# Designing a minibinder for a molybdopterin-guanine dinucleotide biosynthesis adapter protein

Our target was the molybdopterin-guanine dinucleotide biosynthesis adapter protein from Burkholderiales.

Target sequence: MMHVLGICGGSGSGKTRLAQQLIAALTAQGQTVSVIKHAHHDVDVDTPGKDSWVLRKAGASETVLITAQRWMLIRELEHEQPEPDIHEVLAHIQPCDWVIVEGFKHADLNKIEVWRHSVGKPALYPNDAHVKALITDDVDRLPVASRLPVFSPDDIGALVGWLDAHADLFVYERS

Starting binder: LERAIRTSNRILSGDVHQWDVLQDEKERAEREGGSGQYIRDIERAQAVLFDAHSAEAVVLALLEELRAQ

Modelled complex:
């Protein structure tokens, strides 16, 4: 059964550290974990000057690099082509136990919100019913009182235990 | 009452979007060596937006209490 967990939060909130800890904990339990990250700006993900980068810059629509240990595919989006939505991306993920999605905060996926007052980013949970838990050490600074479960970013075990107990909230049905 | 709740939700969603737009501009300016004053102006706008968002979130909570009685 595949589960999809969204993680949202501002830059500097600890979102990536939380994702790293979740991946490590779930894989230590013997579960398979995949990751999707939505980046907001144009970055080349391949190494400038290497053969794959050179061929991609020459105009290849798709570039595939294969080694004995891993492979990757880079697909260029046409100039006016919309980005794929999260469900299109998920359709490309091989069967696994968990997919952690960093970003796509407006998608219709259940998610957890990492929040830190000092980041100064508005919270999502007051107007997003898909937020199912909060990850914060700043509970007294939350803009609105919340009935959502709250976990410390330093207690990954408690969060993992909650995910195991509420995994049904994150079941993803492939079409 | 339902219209007020819908309006509050729209405002809150817009606040998050606008904060992200400002953050993207701040990161662009930092990469391109933008002036410290310009970067501080963006940060001030984000702080104003955060304070307004926090106030509106309280409004939404009160509206939801009224709906639930």
């Amino acid at each position: 059964m595949m589960h999809v967990l969204g993680i949202c939060g501002g830059s500097g909130s600890g979102k990536t550290r939380l994702a790293q800890q979740l991946i490590a904990a779930l894989t230590a339990q013997g579960q398979t974990v995949s990751v999707i990250k939505h980046a907001h700006h144009d970055v080349d993900v391949d190494t400038p000057g290497k053969d794959s980068w050179v061929l991609r810059k020459a105009g290849a629509s798709e570039t595939v690099l294969i080694t004995a240990q891993r492979w990757m595919l880079i697909r260029e989006l046409e100039h006016e082509q919309p980005e794929p939505d999260i469900h299109e991306v998920l359709a490309h993920i091989q069967p696994c136990d968990w997919v952690i999605v960093e970003g796509f905060k407006h998608a219709d996926l259940n998610k957890i919100e990492v929040w830190r007052h000092s980041v100064g980013k508005p919270a999502l949970y007051p107007n997003d019913a898909h937020v199912k838990a909060l990850i914060t050490d700043d509970v007294d600074r939350l803009p609105v009182a919340s009935r959502l479960p709250v976990f410390s970013p330093d207690d990954i075990g408690a969060l993992v235990g909650w995910l195991d107990a509420h995994a049904d909230l994150f079941v993803y049905e492939r079409s | 009452l339902e219209r007020a709740i819908r309006t509050s939700n729209r405002i809150l969603s817009g606040d998050v979007h606008q904060w992200d737009v400002l953050q993207d501009e701040k990161e662009r300016a930092e990469r391109e060596g933008g002036s410290g004053q310009y970067i501080r102006d963006i940060e001030r706008a984000q702080a104003v937006l955060f304070d307004a968002h926090s106030a509106e979130a309280v409004v939404l909570a009160l509206l939801e209490e009224l709906r639930a009685q």

Every structure and outcome here was computed, and none was tested in the laboratory.

## Round 1: Thr7Ile/Val16Ile

We began in the binder's first helix, where Thr7 had no steady target contact and Val16 rested against the target's Leu124. The predicted effect of Thr7Ile/Val16Ile on binding was unfavorable, so the parent sequence stayed. The variant could not be placed reliably on the target. Isoleucine may have crowded Leu124, but neither mutation was tried alone.

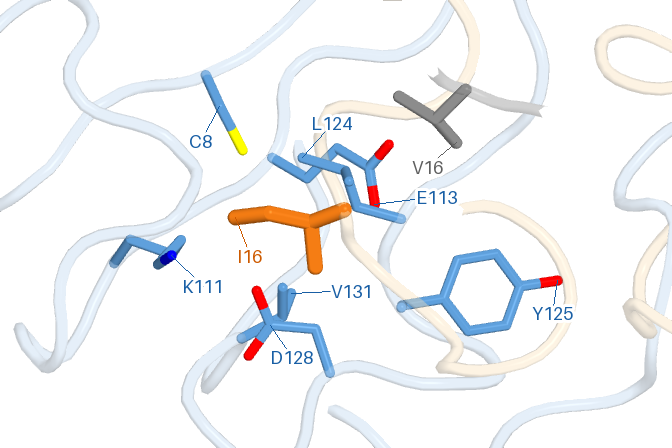
Val16Ile overlaid on the parent's pose near target Leu124 and Tyr125, with the old side chain gray, the new one orange and target residues blue. In every panel, a dashed line is a polar contact in that particular model; the text follows the consensus of the predictions, so the two can differ.

## Round 2: Glu27Lys

The binder's Glu27 only grazed the target's His41. On this prediction, Glu27Lys weakened binding, and we left it behind. No dependable binding geometry emerged. So faint a contact explained little, though added positive charge may have suited this lysine-bearing surface poorly.

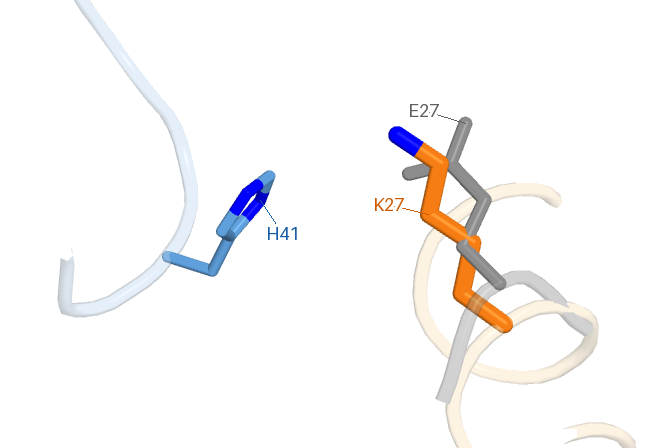
Glu27Lys overlaid on the parent's pose beside target His41.

## Round 3: Phe50Leu

In the binder's second helix, Phe50 lay against the target's Trp115, His117, Gly120, Lys121 and Pro122. With Phe50Leu in place, predicted binding rose sharply, giving us a new parent sequence.

Leucine reached only Gly120 and Pro122, and binder Asp20 lost its salt bridge to Lys121. Elsewhere, binder Asn9 gained a hydrogen bond to target Asn127, Val58 met target Val144, and Glu64 formed a salt bridge with target Arg147. Perhaps the binder had settled differently, with those distant contacts outweighing the local loss.

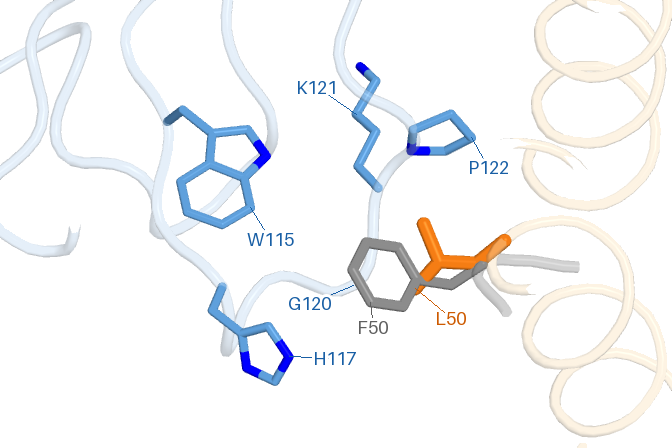
Phe50Leu with target Trp115, His117, Gly120, Lys121 and Pro122.

## Round 4: Asn9Lys/Arg31Leu/Leu60Glu

The binder's Asn9 hydrogen-bonded to target Asn127, Leu60 leaned on that same residue, and Arg31 hydrogen-bonded to target His41. The computed verdict on this trio was strongly unfavorable, and we kept the parent sequence. The variant's placement was uncertain. Putting charges around Asn127 may have hurt, but the blame could not be divided.

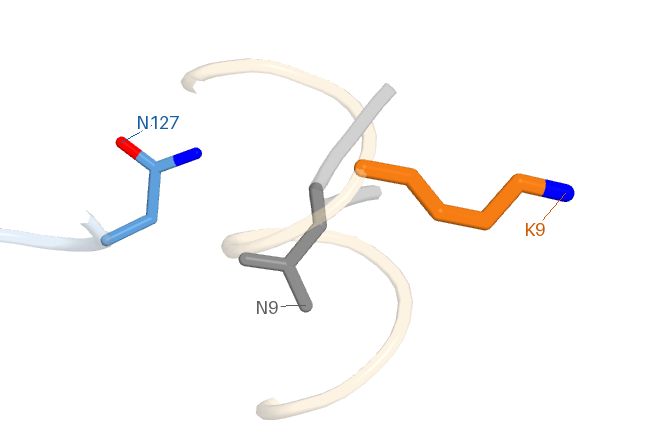
Asn9Lys overlaid on the parent's pose beside target Asn127.

## Round 5: Ser13Asn

The binder's Ser13 also hydrogen-bonded to the target's Asn127. Ser13Asn was predicted to make little difference to binding, and the parent sequence stood. Asparagine kept the bond, although binder Asn9 lost a backbone hydrogen bond to Asn127. Either small polar side chain apparently served.

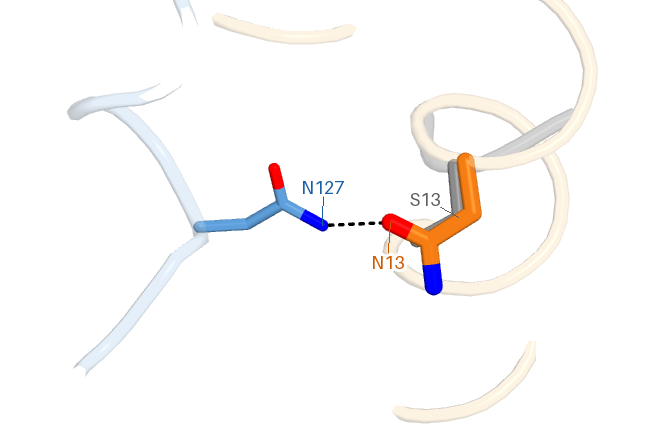
Ser13Asn beside target Asn127.

## Round 6: Ser13Val/Asp20Val/Glu27His

Alongside Ser13's bond to target Asn127, the binder's Asp20 formed a salt bridge with target Lys105, and Glu27 touched target His41. With all three mutated, modelled binding fell steeply, so none was retained. The complex had no trustworthy arrangement. Valine side chains can make neither hydrogen bonds nor salt bridges, which offered a plausible explanation.

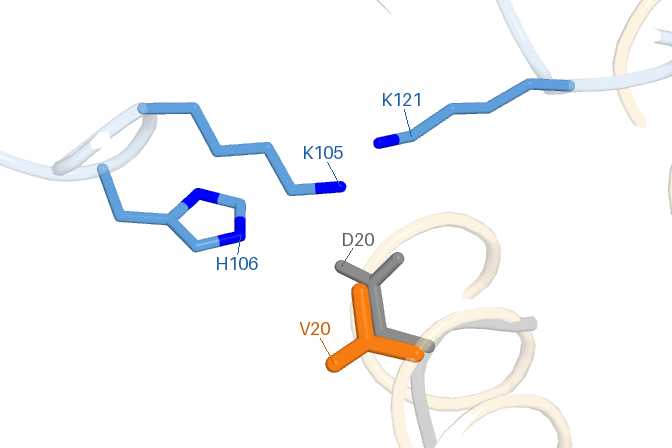
Asp20Val overlaid on the parent's pose near target Lys105, His106 and Lys121.

## Round 7: Asp41Asn/Leu50Phe

The binder's Asp41 had no lasting target contact, while Leu50 sat against target Gly120 and Pro122. The prediction for this pair was strongly unfavorable, and the parent sequence remained. The variant found no convincing position. Restoring phenylalanine undid round 3, but the lost charge at position 41 could also have mattered.

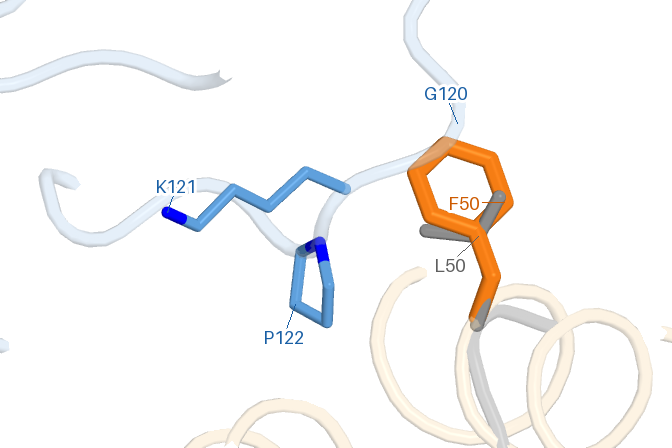
Leu50Phe overlaid on the parent's pose near target Gly120, Lys121 and Pro122.

## Round 8: Gln37Glu

Gln37, in the binder's second helix, made no steady contact with the target. On this prediction, Gln37Glu left binding about the same, and we did not adopt it. Glutamate found no partner either, which probably explained the indifference.

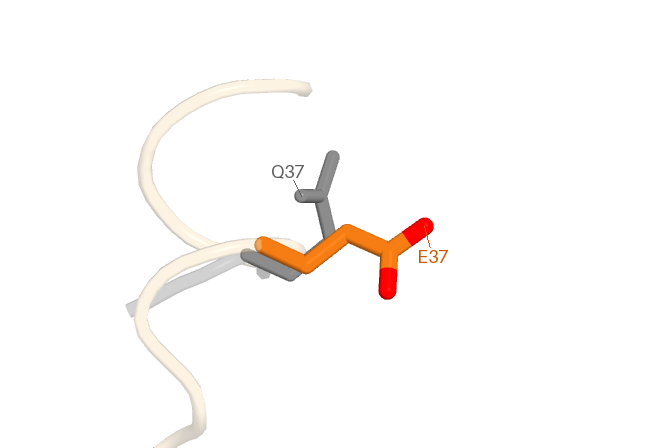
Gln37Glu, with no target residue close enough to be drawn.

## Round 9: Val48Ala/Ser54Asn

The binder's Val48 had no consistent target contact, and Ser54 just brushed the target's Pro143. With Val48Ala/Ser54Asn in place, predicted binding rose, and this became the parent sequence. Ala48 remained out of contact, while Asn54 settled against Pro143. The longer side chain may have closed a gap, although a contribution from Ala48 could not be excluded.

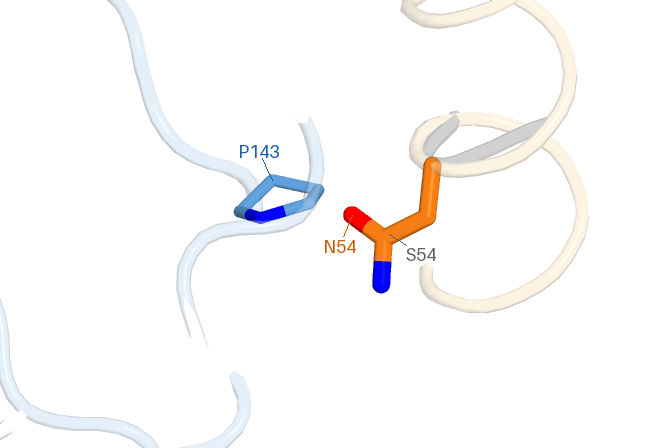
Ser54Asn beside target Pro143.

## Round 10: Ser13Asn/Asp15Leu/Leu50Phe

The binder's Ser13 still bonded to target Asn127, Asp15 had no steady target partner, and Leu50 touched target Gly120 and Pro122. The computed effect on binding was favorable, and all three mutations entered the parent sequence.

Phe50 again reached the target's Trp115, His117 and Lys121, and binder Trp19 gained contact with Gly120. Asn13 held the bond to Asn127, Asn9 lost its backbone bond there, and Leu15 stayed off the interface. Set beside rounds 3 and 7, this suggested that phenylalanine's value depended on the surrounding sequence. No single mutation could claim the gain.

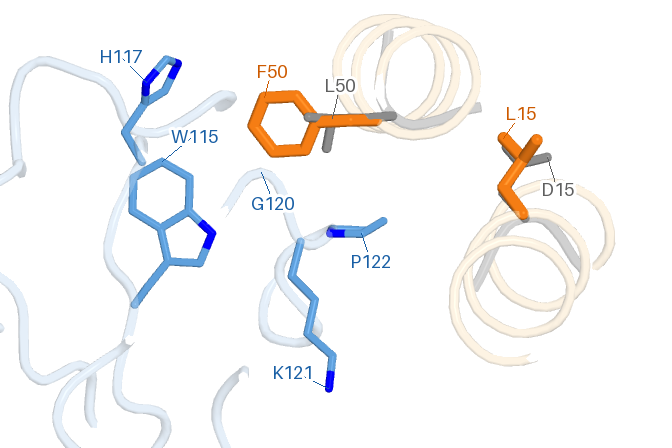
Leu50Phe and Asp15Leu, with target Trp115, His117 and Gly120 through Pro122.

## Round 11: Glu27Arg/Phe50Trp/His53Phe

The binder's Glu27 now skimmed target His40, Phe50 covered the patch from target Trp115 to Pro122, and His53 rested on Pro122. These mutations were predicted to weaken binding greatly, and we discarded them. No reliable complex resulted. Larger rings may have crowded Pro122, though the charge reversal at position 27 was another suspect.

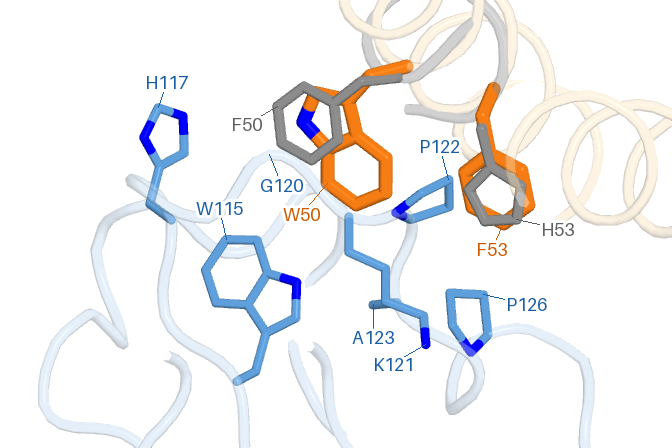
Phe50Trp and His53Phe overlaid on the parent's pose near target Trp115, His117, Pro122 and Ala123.

## Round 12: Asp20Trp/His53Tyr/Glu65Asp

The binder's Asp20 paired with target Lys105, His53 touched target Pro122, and Glu65 had no regular target contact. With this combination, expected binding dropped sharply, so the parent sequence was unchanged. The binder's position became doubtful. Losing the salt bridge or enlarging residue 53 could each have contributed.

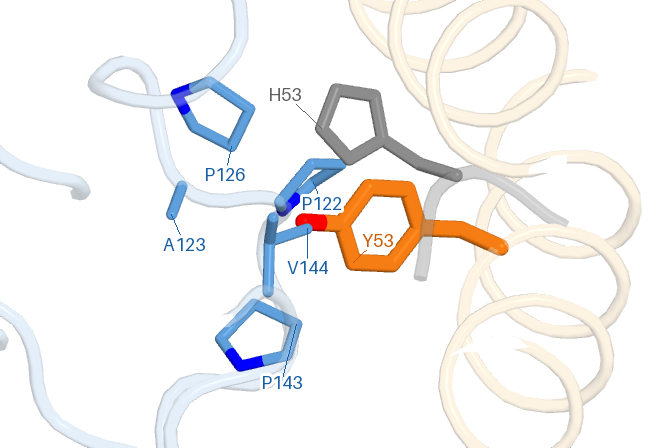
His53Tyr near target Pro122, Ala123, Pro126, Pro143 and Val144.

## Round 13: Ala57Phe

The binder's small Ala57 sat against the target's Pro126. The predicted effect of Ala57Phe was strongly unfavorable, and we kept alanine.

Yet phenylalanine touched the target's Tyr125, Pro126, Pro143 and Val144, and new contacts appeared elsewhere, including a hydrogen bond from binder His53 to the target's Ala123 backbone. These gains did not explain the result. Possibly the ring strained a close fit.

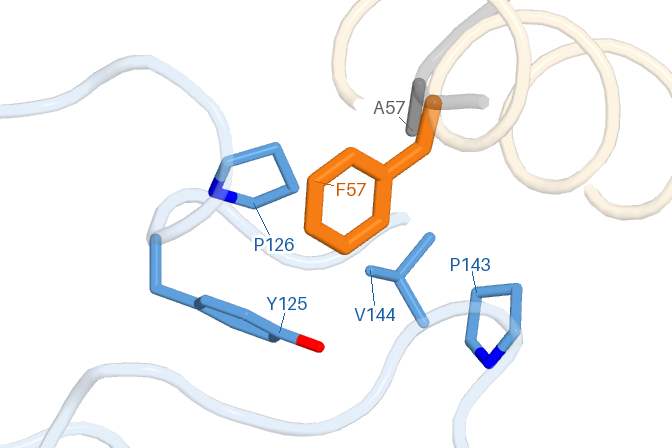
Ala57Phe among target Tyr125, Pro126, Pro143 and Val144.

## Round 14: Leu12Phe

The binder's Leu12 lay against the target's Asn127. On this prediction, Leu12Phe made binding much weaker, and it was dropped. The ring added contact with target Pro126, and binder His53 and Ala57 gained contacts too, but Asn9 lost its hydrogen bond to Asn127. The extra bulk may have disturbed that polar pairing.

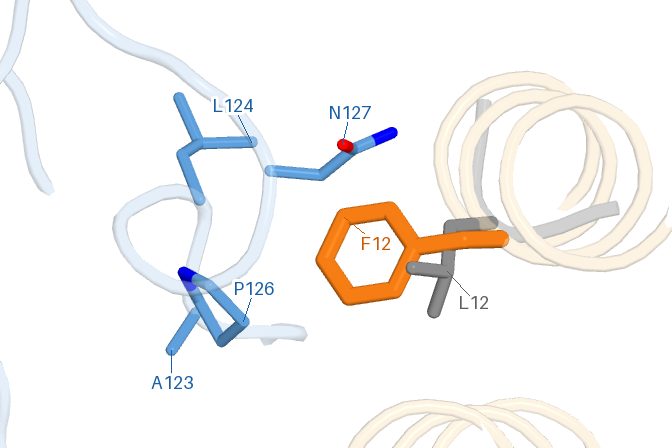
Leu12Phe near target Ala123, Leu124, Pro126 and Asn127.

## Round 15: Trp19Ile

The binder's Trp19 spread across target Gly120, Lys121 and Pro122 and hydrogen-bonded to the Gly120 backbone. With Trp19Ile in place, modelled binding fell heavily, so tryptophan stayed.

Isoleucine reached only Pro122, and binder Phe50 lost touch with target Trp115. Binder Val16 met Pro122 and Gln23 bonded to Lys121, evidently without compensating. Tryptophan's broad ring and hydrogen-bond donor probably both suited this loop.

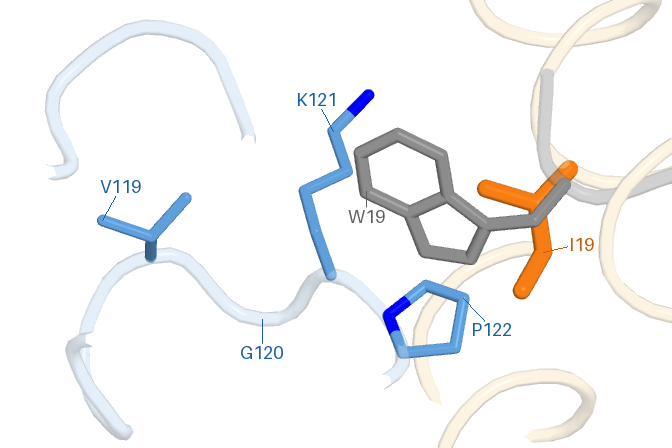
Trp19Ile beside target Val119, Gly120, Lys121 and Pro122.

## Round 16: Arg31Ala

The binder's Arg31 by now made only glancing contact with target His41. The computed effect of Arg31Ala on binding was neutral, and we kept the parent sequence. Alanine had no steady target contact, suggesting that arginine had contributed little here.

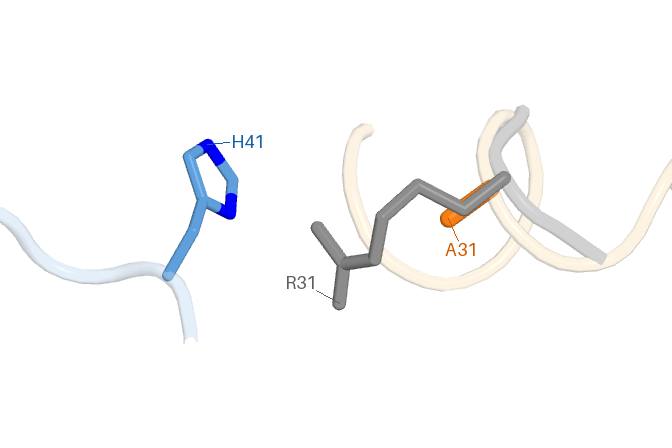
Arg31Ala near target His41.

## What this target wants from a binder

The best design came from round 10 and differed from the start by Ser13Asn/Asp15Leu/Val48Ala/Ser54Asn. It was predicted to bind far better than the starting binder, with a confidently modelled interface.

Final binder: LERAIRTSNRILNGLVHQWDVLQDEKERAEREGGSGQYIRDIERAQAALFDAHNAEAVVLALLEELRAQ

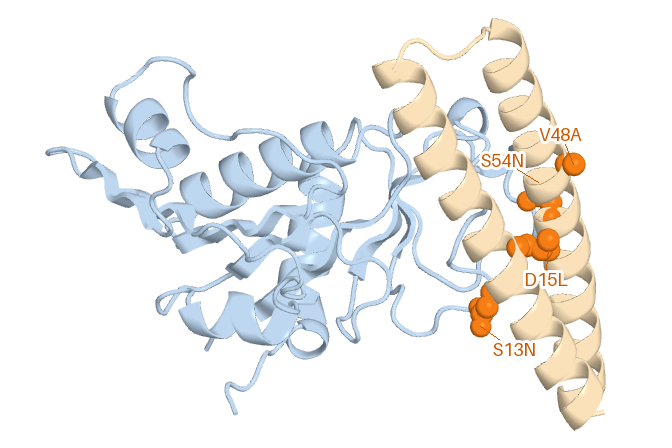
The whole final complex, with the target pale blue, the binder pale orange and side chains that differ from the start as orange spheres.

The predictions favored covering the target's Gly120 to Pro122 loop with binder Trp19, supported by His53 and a hydrophobic residue at position 50, where the choice of leucine or phenylalanine depended on context. Around target Asn127, they favored asparagine at binder position 9, leucine at 12, and serine or asparagine at 13.

Modest side chains completed the modelled fit, with binder Val16 on target Leu124, Asn54 on Pro143, Ala57 on Pro126 and Val58 on Val144. Acidic binder residues met the target's positive charges, Asp20 at Lys105 and Glu64 at Arg147, though neither was tested alone.

The predictions argued against replacing Trp19 with isoleucine, placing phenylalanine at 12 or 57, and making position 27 positive. Less conclusively, they disfavored removing Asp20 or enlarging His53. On this target, more contacts did not reliably mean stronger predicted binding.